Reshaping a minibinder against a PucR family regulator

The binder covers a mostly helical surface on a PucR family transcriptional regulator from Actinomycetes. Two stretches of the target chain, distant in sequence, form this surface together, offering leucines, alanines and prolines alongside charged and polar side chains.

Target sequence, possibly a single domain of the protein: MLLEVQVTRPGPARSALLDLLAPISENRELLQTLTTYVEESHRRAPTASRLHVHPNTLDYRLRRVRELTGLDPNAPEGRQLIRAALVVRRFVEGGEPRRRAAL

Starting minibinder, 77 residues long: SEREGLLEKLRFTLKAFRTLYRRAVARGKVEDTPESQREFLSEFLPLVFPDPDPYAAMRAYFARFSDDELFELIERA

The predicted pose of the binder on its target:
């Protein structure tokens, strides 16, 4: 059960992960782009297709993510941090008041 | 080889840890002490290796490396 996790204050690593995405946290477009990119296993063409944009637009948005967050979504360490940060962010945003209603 | 690929993944994981930890220290979120670093790492590892025991997950994931190889990687990361 996740109740104890939600009641327990997150530690500094989870807090730091959330802070990584803070610069784009209000940018739905960049967040959607980054989430889709991770879900498509960092494949350029399928990601651009899902977003209904030209691949050059995807490249631009990923560059904006790198510029704003300091994380390179194409470097292996950047990919690990981004994936972890997105998971933590989703958990926090969908956490206490919402059930797992994705049925 | 598979061993080289696993070693590279360990390097990137340690790089990711150092990046995150350095940012947390720079922002005053954690003290830069050996104990703080160890506690931060123990919270970090399950977030990138989602197994019940983060050290067991790390050992299982990179079990093909000798202690000397892992020590060298940690020193160079």
């Amino acid at each position: 059960m996740l109740l104890e996790v939600q009641v327990t204050r997150p530690g500094p690593a989870r807090s730091a992960l959330l802070d990584l995405l803070a610069p784009i946290s209000e940018n739905r477009e960049l967040l959607q782009t980054l989430t889709t990119y991770v879900e498509e296993s960092h494949r350029r063409a399928p990601t651009a297709s899902r977003l209904h944009v030209h691949p050059n637009t995807l490249d631009y948005r990923l560059r904006r993510v790198r510029e704003l967050t300091g994380l390179d979504p194409n470097a292996p360490e950047g990919r690990q941090l981004i994936r972890a940060a997105l998971v933590v962010r989703r958990f926090v945003e969908g956490g206490e008041p919402r059930r797992r209603a994705a049925l | 080889s598979e061993r080289e690929g696993l070693l590279e993944k360990l390097r990137f994981t340690l790089k990711a840890f150092r990046t995150l930890y350095r940012r947390a220290v720079a922002r005053g979120k954690v003290e830069d002490t050996p104990e703080s670093q160890r506690e931060f790492l123990s919270e970090f590892l399950p977030l990138v290796f989602p197994d019940p025991d983060p050290y067991a997950a790390m050992r299982a994931y990179f079990a093909r490396f000798s202690d000397d190889e892992l020590f060298e990687l940690i020193e160079r990361a």

None of these binders has been made or assayed, so every structure and every effect on binding is a prediction. The binder meets the target through its first two helices and the loop between them. Each round applies several replacements to the reference, meaning the best design so far, which is initially the starting sequence.

In round 1, what does p.Arg23Gln/p.Phe40Gln/p.Glu43Thr do?

Result: It is predicted to weaken binding greatly. In the reference, binder Arg23 hydrogen-bonds to the backbone of target Thr69 and Gly70, and binder Phe40 covers target Pro12, Ala13 and Ala16. Binder Glu43 hydrogen-bonds to the backbone of target Gly11, Ala13 and Arg14 and forms a salt bridge with that arginine. The variant cannot be placed reliably, so loss of these interactions is only a plausible cause.

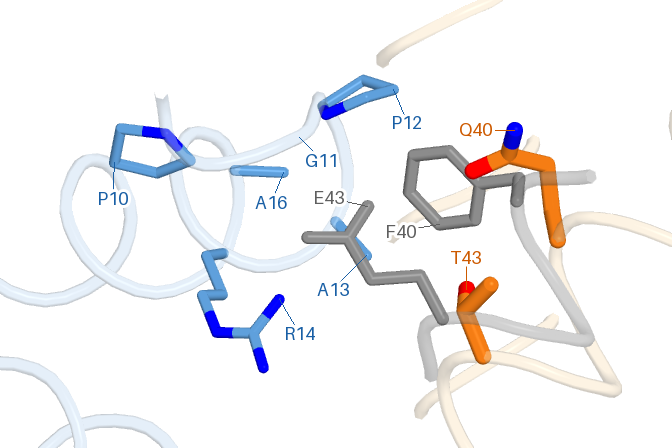
The p.Glu43Thr/p.Phe40Gln replacements laid onto the reference pose, with old side chains gray, new ones orange, and target residues including Pro12, Ala13 and Arg14 blue. Throughout, dashed lines are the polar contacts of just the one model drawn; a bond that most other predictions lack is treated as absent in the text.

How does p.Ala16Asp/p.Ala24Lys/p.Val48Asn fare in round 2?

Result: It scores far below the reference, with no dependable binding geometry. Binder Ala24 and Val48 only graze the target, but binder Ala16, in the first helix, rests against target Glu77 and Leu81. An aspartate there would put negative charge beside another acid and a hydrophobic side chain, probably a poor match for both.

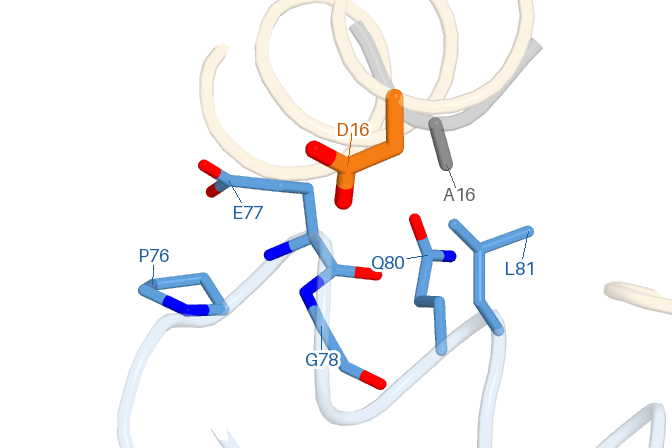
The p.Ala16Asp replacement laid onto the reference pose, near target Glu77, Gln80 and Leu81.

What happens when round 3 pairs p.Arg23Gln/p.Ala24Lys?

Result: The pair is expected to reduce affinity sharply. Binder Lys24 gains a hydrogen bond to target Ser15 and a salt bridge with target Asp19. However, binder Gln23 keeps neither the arginine's backbone hydrogen bonds nor its packing against target Leu20, and binder Lys15 and Ala16 lose touch with target Glu77. The new polar contacts apparently cannot repay those losses.

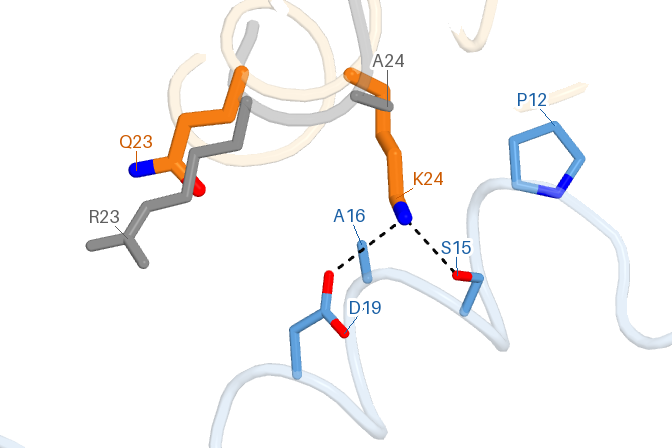
The p.Ala24Lys/p.Arg23Gln replacements with the old binder laid onto the new pose, beside target Ser15, Ala16 and Asp19.

Where does p.Phe12Leu/p.Phe40Glu/p.Leu47Val land in round 4?

Result: It comes out far behind in the prediction, and its placement is uncertain. In the reference, binder Phe12 lies on target Pro76, and binder Leu47 on target Arg14 and Leu17. Both side chains shrink, while an acid takes the place of binder Phe40 over a nonpolar patch, so hydrophobic packing probably suffers.

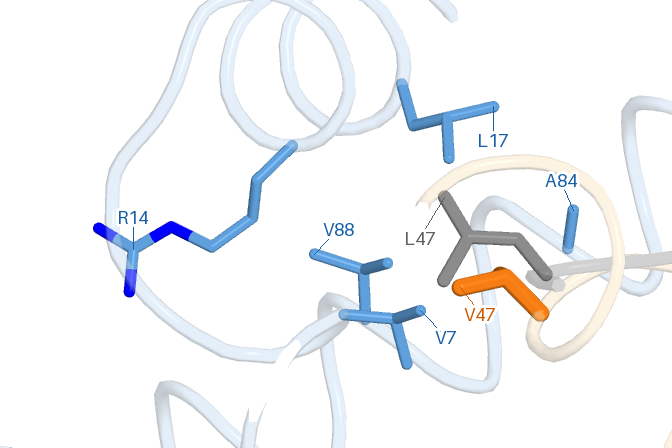
The p.Leu47Val replacement among target Arg14, Leu17, Ala84 and Val88.

What does round 5 show for p.Ala16Ile/p.Leu47Arg?

Result: Predicted binding is much weaker, and no trustworthy pose emerges. Isoleucine may be too bulky where binder Ala16 meets target Glu77 and Leu81. Binder Arg47 would also bring positive charge toward target Arg14, where leucine offers uncharged packing.

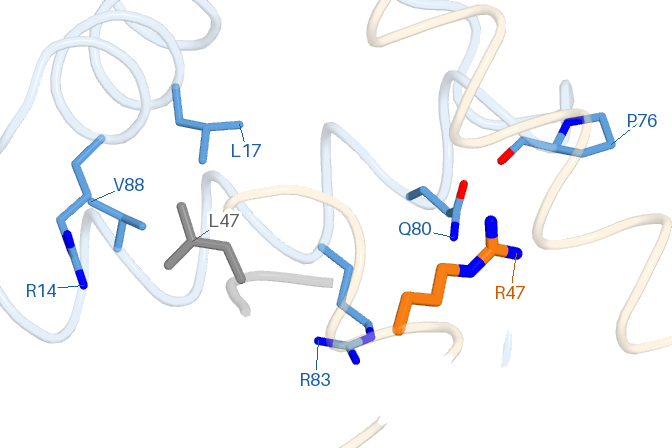
The p.Leu47Arg replacement laid onto the reference pose, with target Arg14, Leu17 and Arg83.

How does p.Phe12Met/p.Glu43Arg/p.Phe44Gly compare in round 6?

Result: It scores below the reference. Binder Met12 still touches target Pro76. Binder Arg43, though, trades the glutamate's network for packing and a backbone hydrogen bond at target Arg9, which brings like charges together. Glycine at binder position 44 gives up the contact with target Leu81 and may also loosen the second helix.

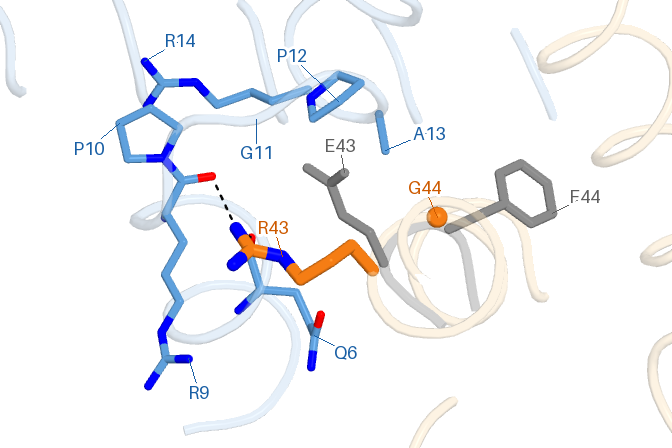
The p.Glu43Arg/p.Phe44Gly replacements near target Arg9, Ala13 and Arg14.

In round 7, what comes of p.Ala16Val/p.Phe40Leu/p.Phe44Met?

Result: A large drop in affinity is expected, with no reliable model of the complex. Binder Ala16 and Phe44 both touch target Leu81 in the reference, while binder Phe40 covers the patch around target Pro12. Branched valine may crowd the first site, and removing both rings may spoil the fit further.

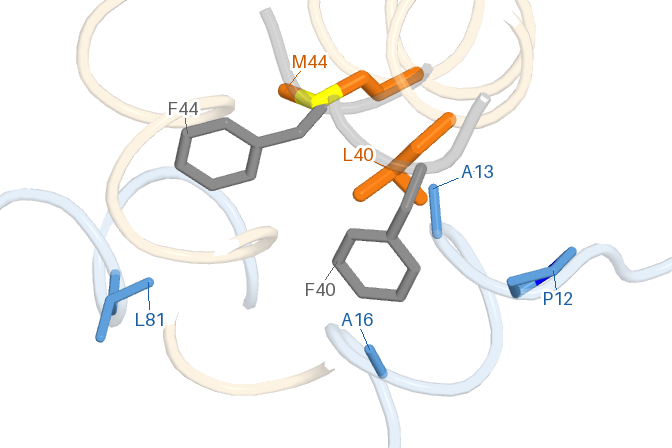
The p.Phe40Leu/p.Phe44Met replacements with target Pro12, Ala13, Ala16 and Leu81.

What is the effect of p.Leu20Met/p.Lys29Gln in round 8?

Result: The variant falls far behind in the prediction. Binder Met20 reaches the same target residues as the leucine: Ala16, Leu17, Leu20 and Leu81. In the loop, binder Gln29 makes a hydrogen bond to target Asp19 in place of a salt bridge. Other first-helix residues lose contacts with target Thr69, Glu77 and Leu81, suggesting that a replacement can keep its own partners yet unsettle its neighbours.

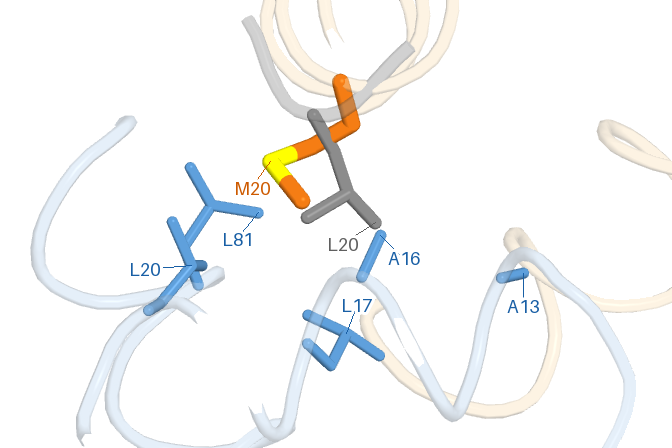
The p.Leu20Met replacement among target Ala16, Leu17, Leu20 and Leu81.

How does round 9 turn out with p.Ala24Asn/p.Phe40Leu?

Result: It scores far below the reference and cannot be positioned with confidence. Binder Ala24 only brushes target Ala16, whereas binder Phe40 spans target Pro12, Ala13 and Ala16. Leucine, though hydrophobic, may be unable to stand in for a broad, flat ring, but the asparagine could also be responsible.

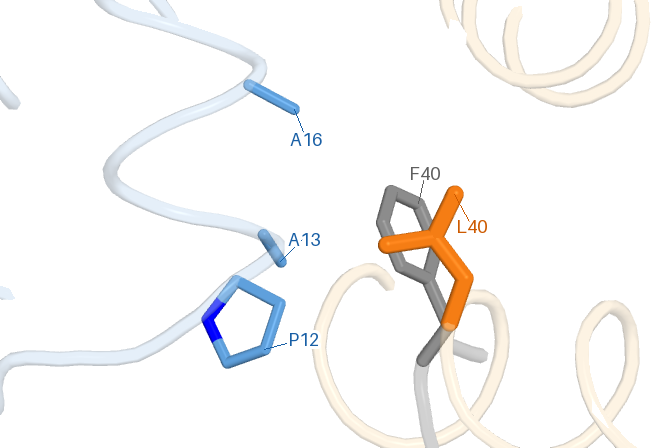
The p.Phe40Leu replacement beside target Pro12, Ala13 and Ala16.

What follows from p.Ala16Ser/p.Lys29Tyr in round 10?

Result: The pair is predicted to strengthen binding and becomes the reference. Binder Ser16 stays against target Leu81 while adding hydrogen bonds to target Gln80 and the backbone of target Glu77. Binder Tyr29 exchanges the lysine's salt bridge for packing across target Pro12, Ser15, Ala16 and Asp19. Either replacement could supply the gain, which comes even though binder Arg23 loses its bond to target Thr69 and binder Phe40 leaves target Ala16.

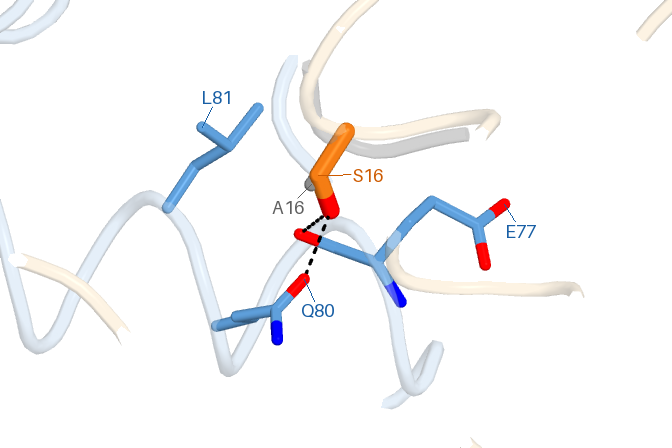
The p.Ala16Ser replacement with target Glu77, Gln80 and Leu81.

In round 11, how does p.Phe12Ala/p.Phe40Tyr/p.Leu47Met perform?

Result: It is expected to reduce affinity greatly, and its pose is unresolved. Binder Phe12 now lies across target Pro76, Glu77 and Gln80, a span alanine is unlikely to cover. The hydroxyl of binder Tyr40 and the flexibility of binder Met47 may also fit poorly around target Ala13.

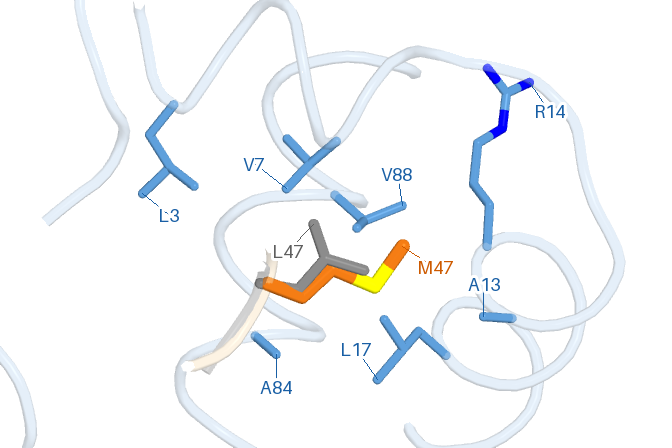
The p.Leu47Met replacement near target Ala13, Arg14 and Leu17.

What does p.Arg23Asp/p.Glu43His/p.Val48Thr bring in round 12?

Result: Binding is predicted to weaken severely, with no clear docking arrangement. In this reference, binder Arg23 pairs with target Asp19, binder Glu43 pairs with target Arg14, and binder Val48 touches target Gln80. Reversing the first charge and removing the second probably undoes both salt bridges.

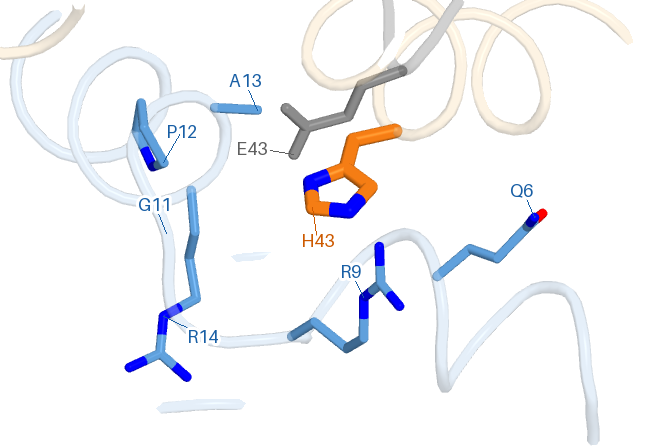
The p.Glu43His replacement beside target Gly11, Ala13 and Arg14.

Where does round 13 place p.Phe40Met/p.Leu47Ser?

Result: Far behind the reference in the prediction. Binder Met40 keeps target Ala13 but loses target Pro12, and binder Ser47 no longer packs against target Ala13, Arg14 or Leu17. Binder Glu43 also loses its hydrogen bond to the backbone of target Arg14, so its hydrophobic neighbours may help hold it in position.

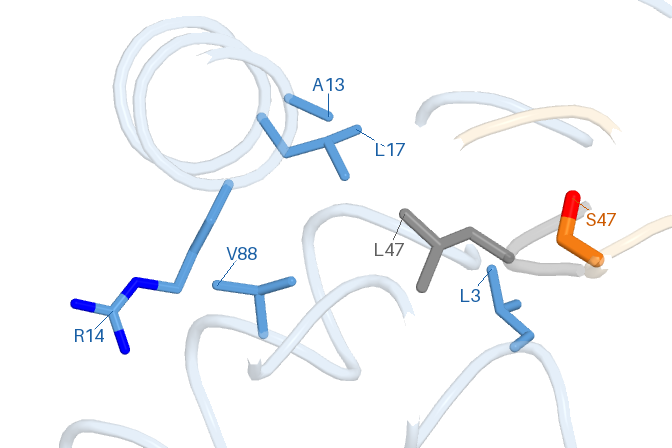
The p.Leu47Ser replacement with target Leu3, Ala13, Arg14 and Leu17.

What happens with p.Thr13Ile/p.Arg23His/p.Val48Ile in round 14?

Result: The variant scores below the reference. Binder Ile13 lacks the hydroxyl with which threonine can hydrogen-bond to target Gln80, and both new isoleucines merely skim that residue. Binder His23 still reaches target Asp19 and Leu20, but a hydrogen bond replaces the salt bridge. Reduced polar anchoring is a plausible explanation.

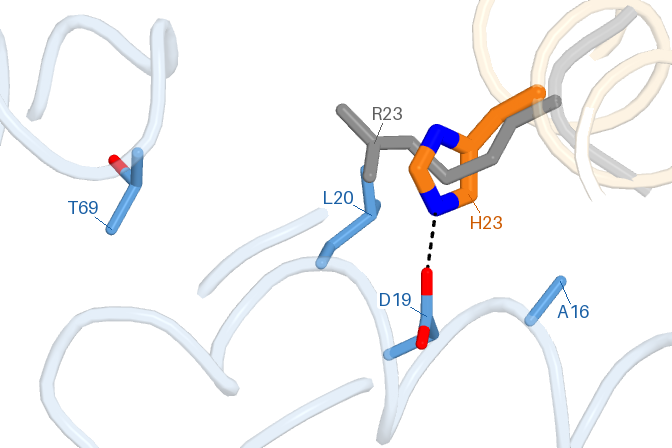
The p.Arg23His replacement near target Asp19, Leu20 and Thr69.

How does p.Leu7Glu/p.Phe12Ile/p.Thr19Ile fare in round 15?

Result: It is expected to enhance affinity, and all three replacements enter the reference. Binder Ile12 retains target Pro76, Glu77 and Gln80, binder Ile19 retains target Leu81, and binder position 7 has no lasting target contact before or after. Elsewhere, binder Glu43 gains packing against target Pro12, and binder Thr13 loses packing against target Gln80. These contacts do not clearly explain the gain, though isoleucine may suit target Leu81 better than polar threonine does.

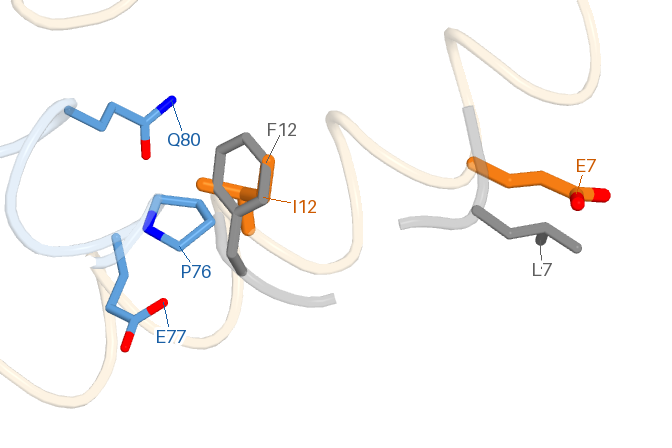
The p.Phe12Ile/p.Leu7Glu replacements with target Pro76, Glu77 and Gln80.

In round 16, what comes of p.Thr13Leu/p.Leu47Ile/p.Phe49Gln?

Result: Predicted binding is about unchanged, and the reference stays. Binder Leu13 forfeits the hydrogen bond to target Gln80, and binder Gln49 loses a marginal contact there. Binder Ile47 gives up target Ala13 but keeps target Arg14 and Leu17 and reaches target Ala84 and Val88. The gains and losses may cancel.

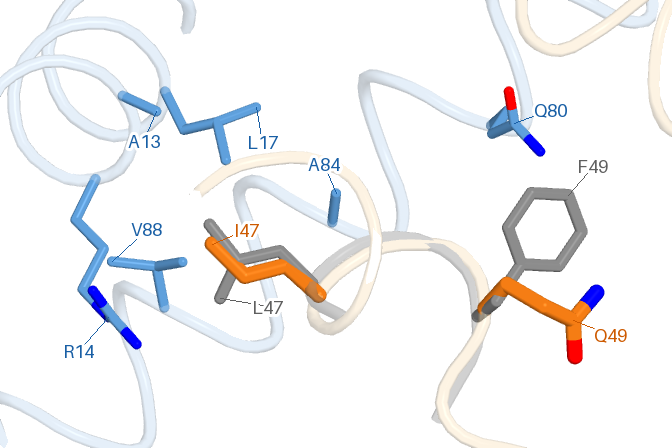
The p.Leu47Ile/p.Phe49Gln replacements with target Arg14, Leu17, Gln80, Ala84 and Val88.

What does p.Ser16Lys/p.Ile19Thr do in round 17?

Result: It comes out far behind in the prediction. Binder Lys16 lies against target Glu77 and Leu81, but forms no salt bridge and loses the serine's hydrogen bond to target Gln80. Binder Thr19 makes no stable target contact, and binder Ile12 and Lys15 also lose contacts, as if the long lysine were displacing the first helix.

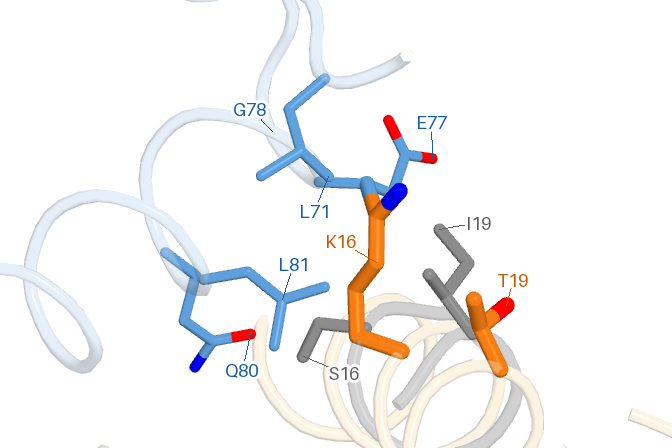
The p.Ser16Lys/p.Ile19Thr replacements beside target Glu77, Gln80 and Leu81.

The best design overall is that of round 15, which carries p.Leu7Glu/p.Phe12Ile/p.Ala16Ser/p.Thr19Ile/p.Lys29Tyr. It scores far above the starting design, and its interface is predicted with confidence.

Final sequence: SEREGLEEKLRITLKSFRILYRRAVARGYVEDTPESQREFLSEFLPLVFPDPDPYAAMRAYFARFSDDELFELIERA

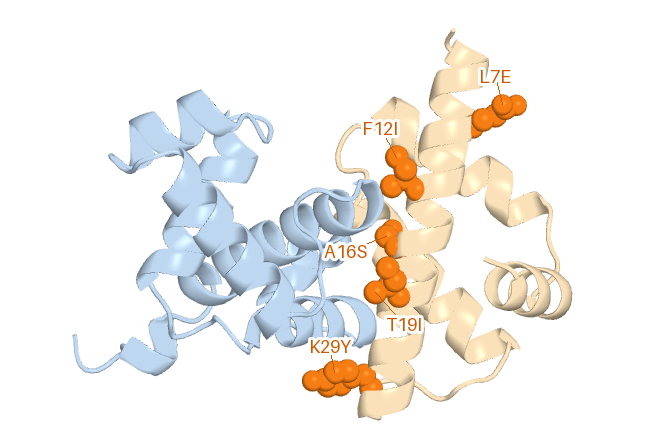
The whole final complex, with the target pale blue, the binder pale orange, and side chains that differ from the start as orange spheres.

What does this target want from a binder?

Because replacements always come in groups here, each preference is an inference. Along the binder's first helix, the predictions favor hydrophobic Ile12, Ile19 and Leu20, facing target Pro76, Leu81 and Leu17 respectively. They also favor small hydroxyl side chains, binder Thr13 and Ser16, that hydrogen-bond to target Gln80. Around target Asp19, they favor positive charge from binder Arg23 and Arg27, with the ring of binder Tyr29 spread over the adjoining surface.

On the binder's second helix, the predictions favor Phe40 over target Pro12 and Ala13, an acidic Glu43 engaging target Arg14 and the nearby backbone, and leucine or isoleucine at binder position 47 against target Leu17. In the binder, they argue against bulk or charge at position 16, against losing the charges at 23 and 43, against exchanging Phe40, and against short or polar side chains at 47.